# Substitutions in a minibinder against a transposase zinc-ribbon protein

The target was a bacterial transposase zinc-ribbon domain-containing protein.

Target sequence: MGAKAKFSEGWCYETLREARWPNGTICPYCGQGRVTTHTRFTNTPRHRYLCLDCRRTFSDLTGTPFARTNLPLSTWFFCLQLSGQGLRTSELARELRVKWDTLLYMQRRLTLPLNRPGLIRRLREAAQEIQSE

Starting minibinder sequence: QSHQEVLNDVLESLSIVEGRAGKFDSPKELLMLVIMLLKDLKAMTDNKKAKKVLKKMIKVAKKLRKKASDKPDEKTSKKNLKKLMKIARKAQ

Co-folded model of the target and the binder:
Amino acid sequence: MGAKAKFSEGWCYETLREARWPNGTICPYCGQGRVTTHTRFTNTPRHRYLCLDCRRTFSDLTGTPFARTNLPLSTWFFCLQLSGQGLRTSELARELRVKWDTLLYMQRRLTLPLNRPGLIRRLREAAQEIQSE
Amino acid sequence: QSHQEVLNDVLESLSIVEGRAGKFDSPKELLMLVIMLLKDLKAMTDNKKAKKVLKKMIKVAKKLRKKASDKPDEKTSKKNLKKLMKIARKAQ
């Protein structure tokens, strides 16, 4: 029973949506809440949306550190879970099974939470709580 | 975003790195991350005065990286971070 088995993509995306939009989905471009979910994506882990006010589309990842990467969201959650364990960067990269430069990229993206206060903290808490079972 | 707000963001980011300084495999590795962070922060602002400070910090960070060891050394890593943070604080 590995940590990856506890981090299904579905759970990760639900957790991200709850942390990001506790009061309903907000368009990251115009700030309005009038959005609709594409029906084609409601049965997949990652959802996509259309903003009815500005007519732009976005996904669960748009505007987060996790956007524009081939890394699964579960890998990011595993990184957040392990962040409290005092591992050196080489040990963390080995546990995540990513290359060293990928880990530095991830740490860079996560260190810039200044424009989204609290999101990374809430996701870290959620990831660390599941390990306490 | 004002000059002060940018520099506060810089100091907060460096403080997060400082809290993890002992977990980096070397001062060189830590400075590689710091240079990437400073470049990101510089790109995120249009404030010309703050950009000049960030440009200076990147130059100093690159010089420190050239001298930096590949071996674990938390004390040197923290010393390097404090030098960079001092530049930002003096510019506030």

All structures and effects on binding described here were computed, and none was tested by experiment.

## L33→F

The first substitution, L33→F in the binder's second helix, gave a better predicted binder. Leucine had rested against the target's Q107 and R108, and phenylalanine kept both while reaching L104. The broader ring probably covered this target helix more fully, although the binder's E29 lost touch with L104 and its D25 gave up some hydrogen bonding. This variant became the working design.

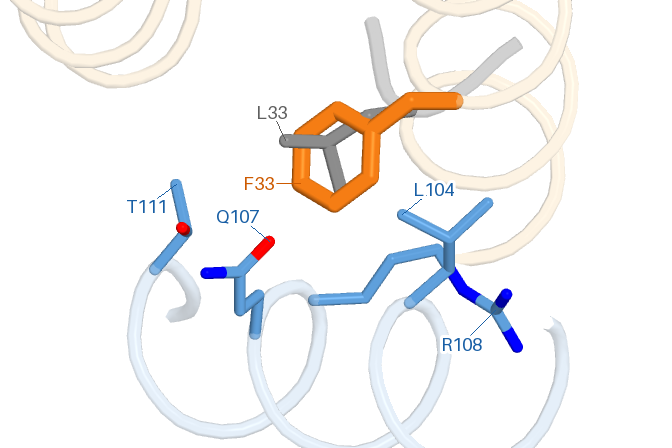
L33→F, with the old side chain in gray, the new one in orange, and target residues L104, Q107, R108 and T111 in blue. Throughout, dashed lines are the polar contacts of just the one model drawn; some don't hold up in repeat predictions, and the text doesn't count them.

## R20→L, E29→L, F33→Y and P72→G

Together, R20→L, E29→L, F33→Y and P72→G were expected to hurt binding. Tyrosine added hydrogen bonds to the target's T111 and the backbone of Q107 and R108, but leucine at 29 could not replace glutamate's bonds to the target's T89 and W100. Binder positions 20 and 72 had little contact before or after. The lost bonds may have outweighed the new ones, though no single substitution could be blamed. None was kept.

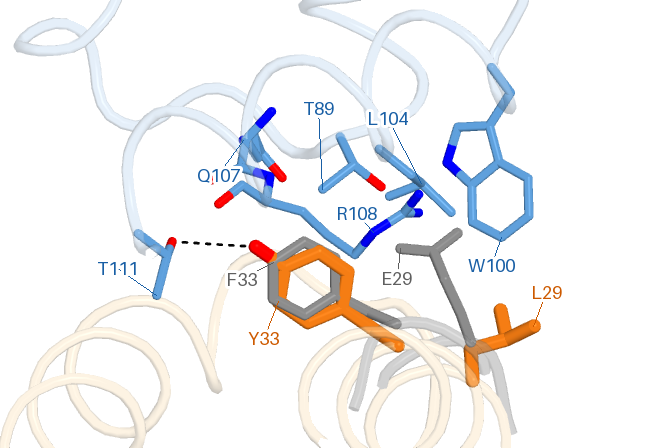
F33→Y and E29→L, with target residues T89, W100, L104, Q107, R108 and T111.

## M44→E

Farther along the second helix, M44→E made a poorer predicted binder and was dropped. Methionine had lain against the target's L112 and P113, whereas glutamate only grazed L112. A charged group was presumably ill suited to this nonpolar stretch of loop.

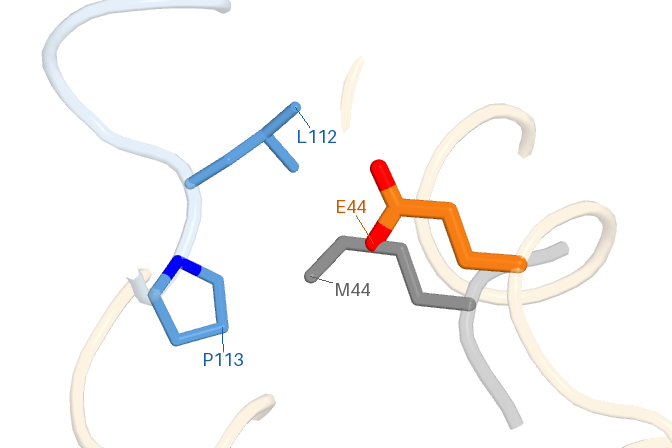
M44→E beside target residues L112 and P113.

## R20→L, K23→Y, L37→F and D40→S

The variant combining R20→L, K23→Y, L37→F and D40→S was a far poorer predicted binder. It could not be placed reliably on the target, so its contacts were unknown. In the working design, D40 formed a salt bridge with the target's R108, and L37 sat against the target's T111 and L112. Removing that charge or enlarging that leucine might have mattered, but their effects could not be separated from the rest. The working design stayed as it was.

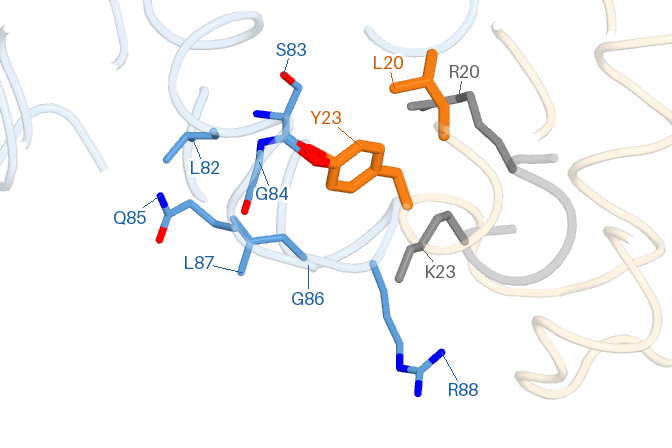
K23→Y and R20→L, with the target segment from L82 to R88.

## L37→Y

On its own, L37→Y in the second helix was expected to hurt binding severely, and it was discarded. Again, no dependable bound arrangement emerged. Both variants with a ring at 37 had now fared badly, suggesting that the space beside the target's T111 and L112 suited leucine but not a bulky aromatic.

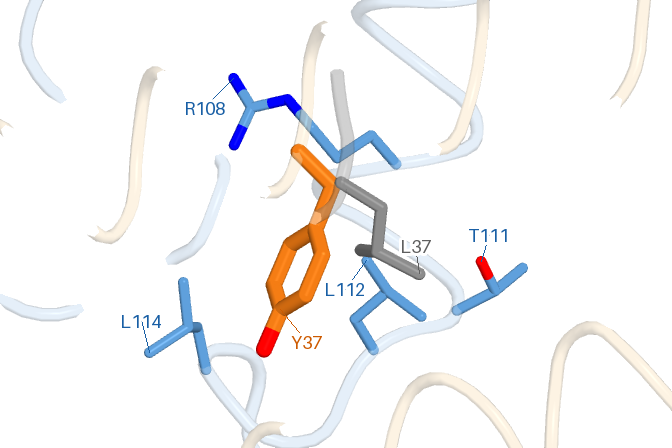
L37→Y, with target residues R108, T111, L112 and L114.

## R20→Y, F33→I, M36→A and L41→F

Next came R20→Y, F33→I, M36→A and L41→F, which produced a much poorer predicted binder. Isoleucine at 33 fell short of the target's L104, alanine hardly reached its R108, and tyrosine found no lasting partner. Phenylalanine at 41 touched the target's P113 as well as L112, but the binder's M44 lost L112. Giving up the ring at 33 was one plausible contributor. The set was not retained.

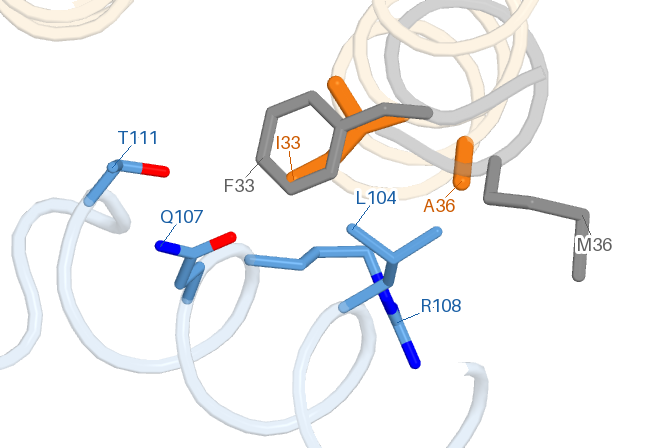
F33→I and M36→A, with target residues L104, Q107, R108 and T111.

## S2→D, S15→E, K23→Q and E29→Q

With S2→D, S15→E, K23→Q and E29→Q, predicted binding stayed about the same, and the working design stood. Binder positions 2 and 15 made no sustained contact. Glutamine at 23 kept the backbone pairing with the target's T89, which needs no particular side chain, and added contact with L87. Meanwhile, binder positions 29 and 24 lost hydrogen bonds to the target's W100 and R88, respectively. Gains and losses may have balanced.

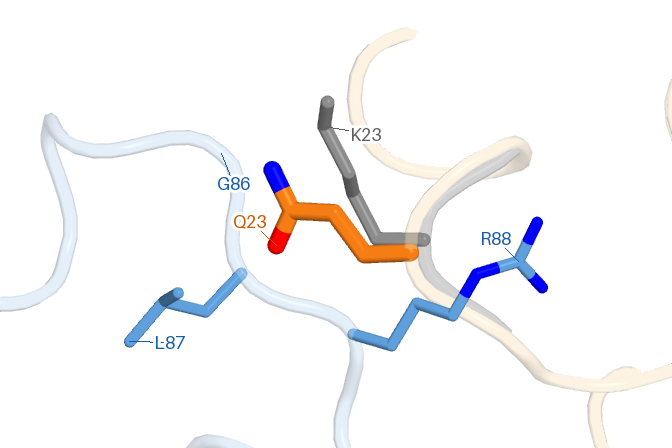
K23→Q beside target residues G86, L87 and R88.

## F24→S

F24→S, in the loop between the binder's first two helices, yielded a poorer predicted binder and was set aside. Phenylalanine had leaned on the target's T89 and bonded through its backbone to R88; serine merely rested against R88. The binder's K23, D25 and E29 also lost hydrogen bonds to the target's T89 or S90. The ring therefore seemed to hold the loop in position for its neighbors.

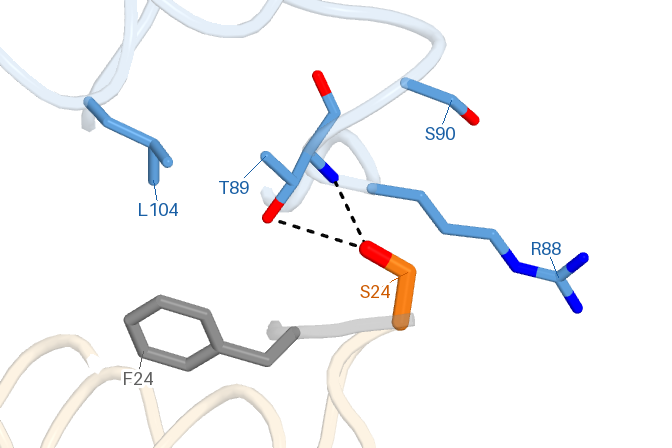
F24→S, with target residues R88, T89, S90 and L104.

## E29→Q

Tried alone, E29→Q in the second helix was expected to hurt binding. The amide kept a hydrogen bond to the target's T89 but lost the one to W100, and the binder's D25 lost its bond to the target's S90. A carboxylate may have been the better acceptor for tryptophan's ring NH. The accompanying substitutions had perhaps masked this cost earlier. E29 stayed.

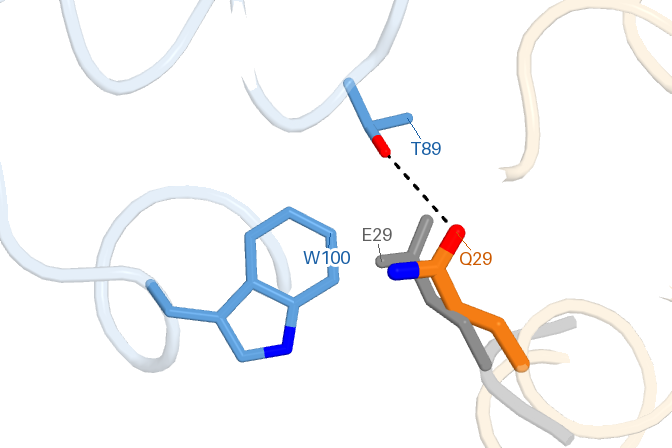
E29→Q beside target residues T89 and W100.

## M36→G

M36→G, midway along the second helix, made little difference to predicted binding and was not adopted. Methionine had lain along the target's R108, which glycine scarcely touched. That packing was apparently dispensable, making M36→A a less likely cause of the earlier large loss.

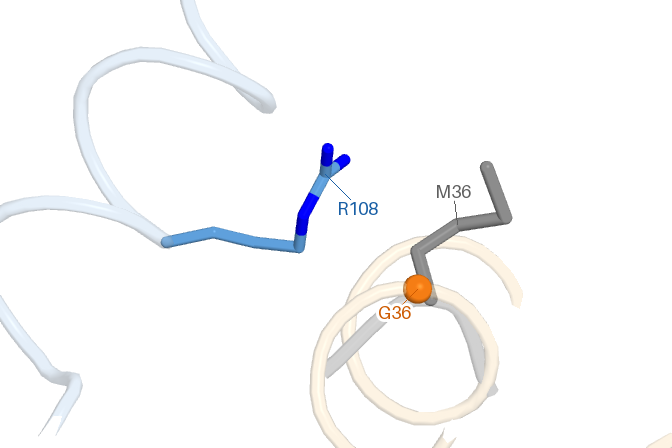
M36→G beside target residue R108.

## P27→V

Near the start of the second helix, P27→V was expected to help binding. Neither residue made steady contact with the target, but the nearby binder residue D25 gained packing against the target's S90 and a hydrogen bond to its backbone. Replacing rigid proline may have let the adjoining loop settle more favorably. V27 joined F33 in the working design.

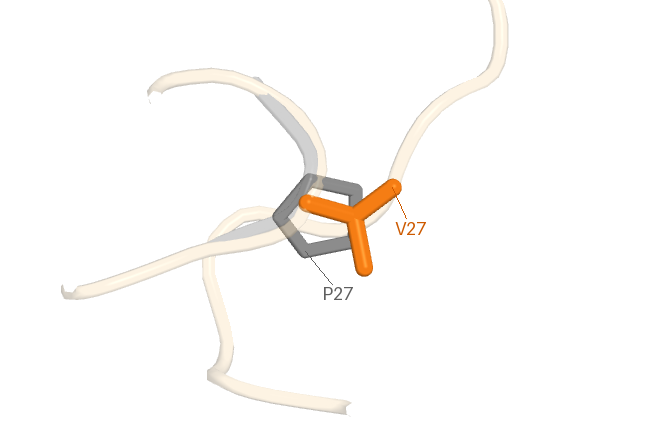
P27→V, with no target residue near enough to be drawn.

## F33→W

The F33→W variant was a far poorer predicted binder. Tryptophan kept the target's L104, Q107 and R108, reached T111, and hydrogen-bonded to the backbone of L104. Elsewhere, the binder's D25 and E29 lost packing against the target's S90 and T89. The larger ring may have shifted the helix, gaining local contact at the expense of the overall fit. F33 remained.

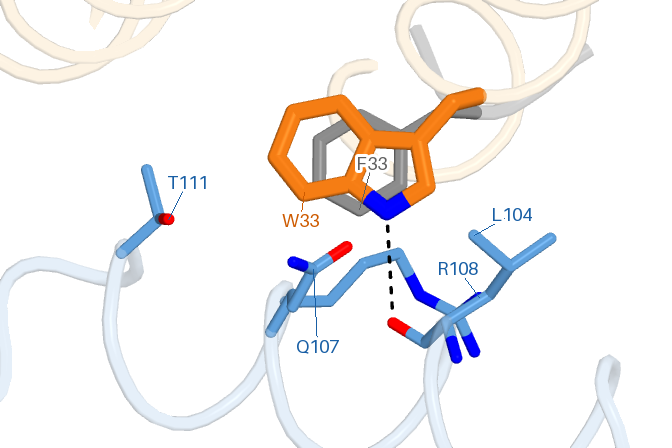
F33→W, with target residues L104, Q107, R108 and T111.

## M36→N

M36→N left predicted binding essentially unchanged and was not carried forward. Asparagine lay against the target's R108 as methionine had, and the binder's L37 also came into contact with that arginine. A neutral polar group seemed acceptable here without offering an advantage.

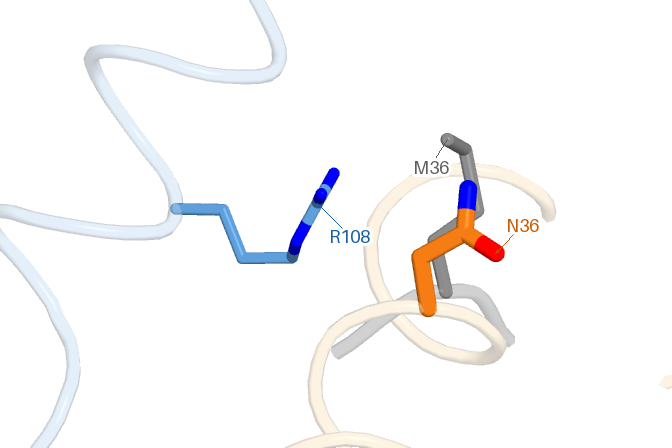
M36→N beside target residue R108.

## I16→H

In the first helix, I16→H was expected neither to help nor to hurt. Histidine only brushed the target's T111, where isoleucine had packed, and the binder's S13 lost its hydrogen bond to that residue's backbone. These contacts appeared to contribute little. The working design kept isoleucine.

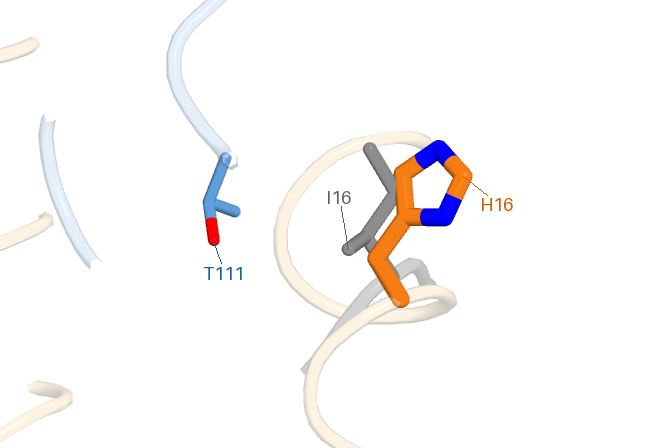
I16→H beside target residue T111.

## M36→F

M36→F gave a comparable predicted binder and was left out. The ring took over methionine's contact with the target's R108. Since glycine, asparagine and phenylalanine all roughly matched methionine, size seemed unimportant at this position.

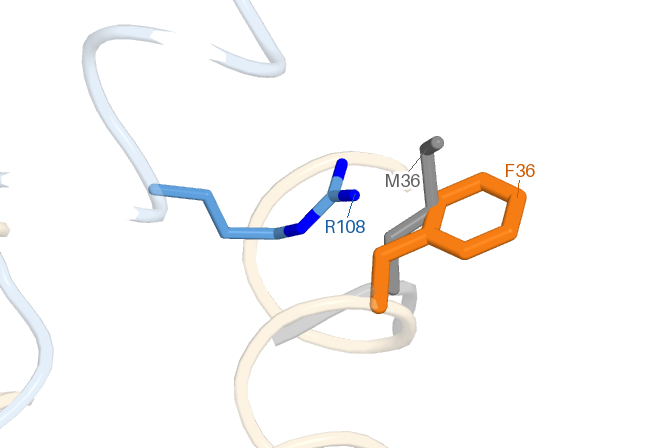
M36→F beside target residue R108.

## I16→Q, K23→R, M36→D and R65→Y

Combining I16→Q, K23→R, M36→D and R65→Y produced a better predicted binder, which became the working design. Aspartate at 36 formed a salt bridge with the target's R108, something the neutral residues could not offer. Arginine at 23 kept lysine's contacts and added a hydrogen bond to the backbone of the target's S83. Glutamine preserved packing against the target's T111, while position 65 in the third helix stayed out of the interface. The new polar contacts were plausible causes, but neither was tested alone.

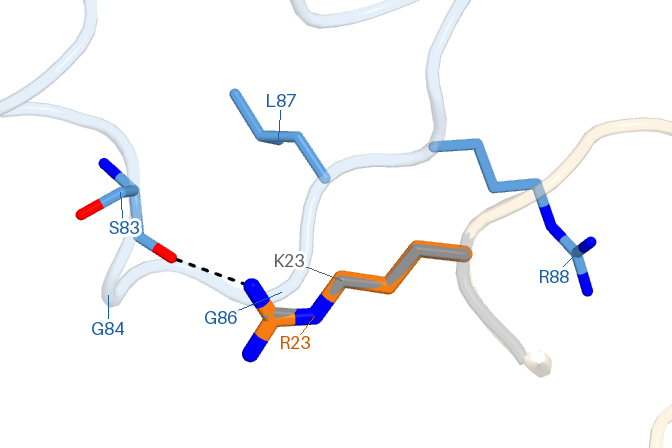
K23→R, with target residues S83, G84, G86, L87 and R88.

## The resulting design and what the predictions favored

The best design carried I16→Q, K23→R, P27→V, L33→F, M36→D and R65→Y, and it was a far better predicted binder than the starting sequence.

Final sequence: QSHQEVLNDVLESLSQVEGRAGRFDSVKELLMFVIDLLKDLKAMTDNKKAKKVLKKMIKVAKKLYKKASDKPDEKTSKKNLKKLMKIARKAQ

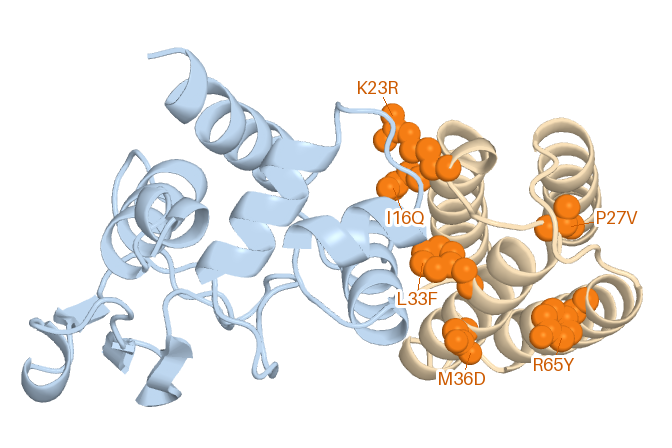
The final complex, with the target in pale blue, the binder in pale orange, and side chains that differ from the start as orange spheres.

The predictions favored a closely fitted nonpolar face on the binder's second helix: phenylalanine at 33 against the target's L104, Q107 and R108, followed by binder residues L37, L41 and M44 around the target's L112. Aspartates at 36 and 40 paired with the target's R108 in the best design, although position 36 tolerated varied side chains.

At the target's R88 to S90 and W100, they favored a hydrogen-bond network from binder positions 22 to 25 and 29, with phenylalanine at 24, glutamate at 29 and valine rather than proline at 27. Arginine at 23 extended that network, though its individual value was uncertain.

They argued against tryptophan at 33, tyrosine and possibly other rings at 37, glutamate at 44, serine at 24, and removing the charge at 29.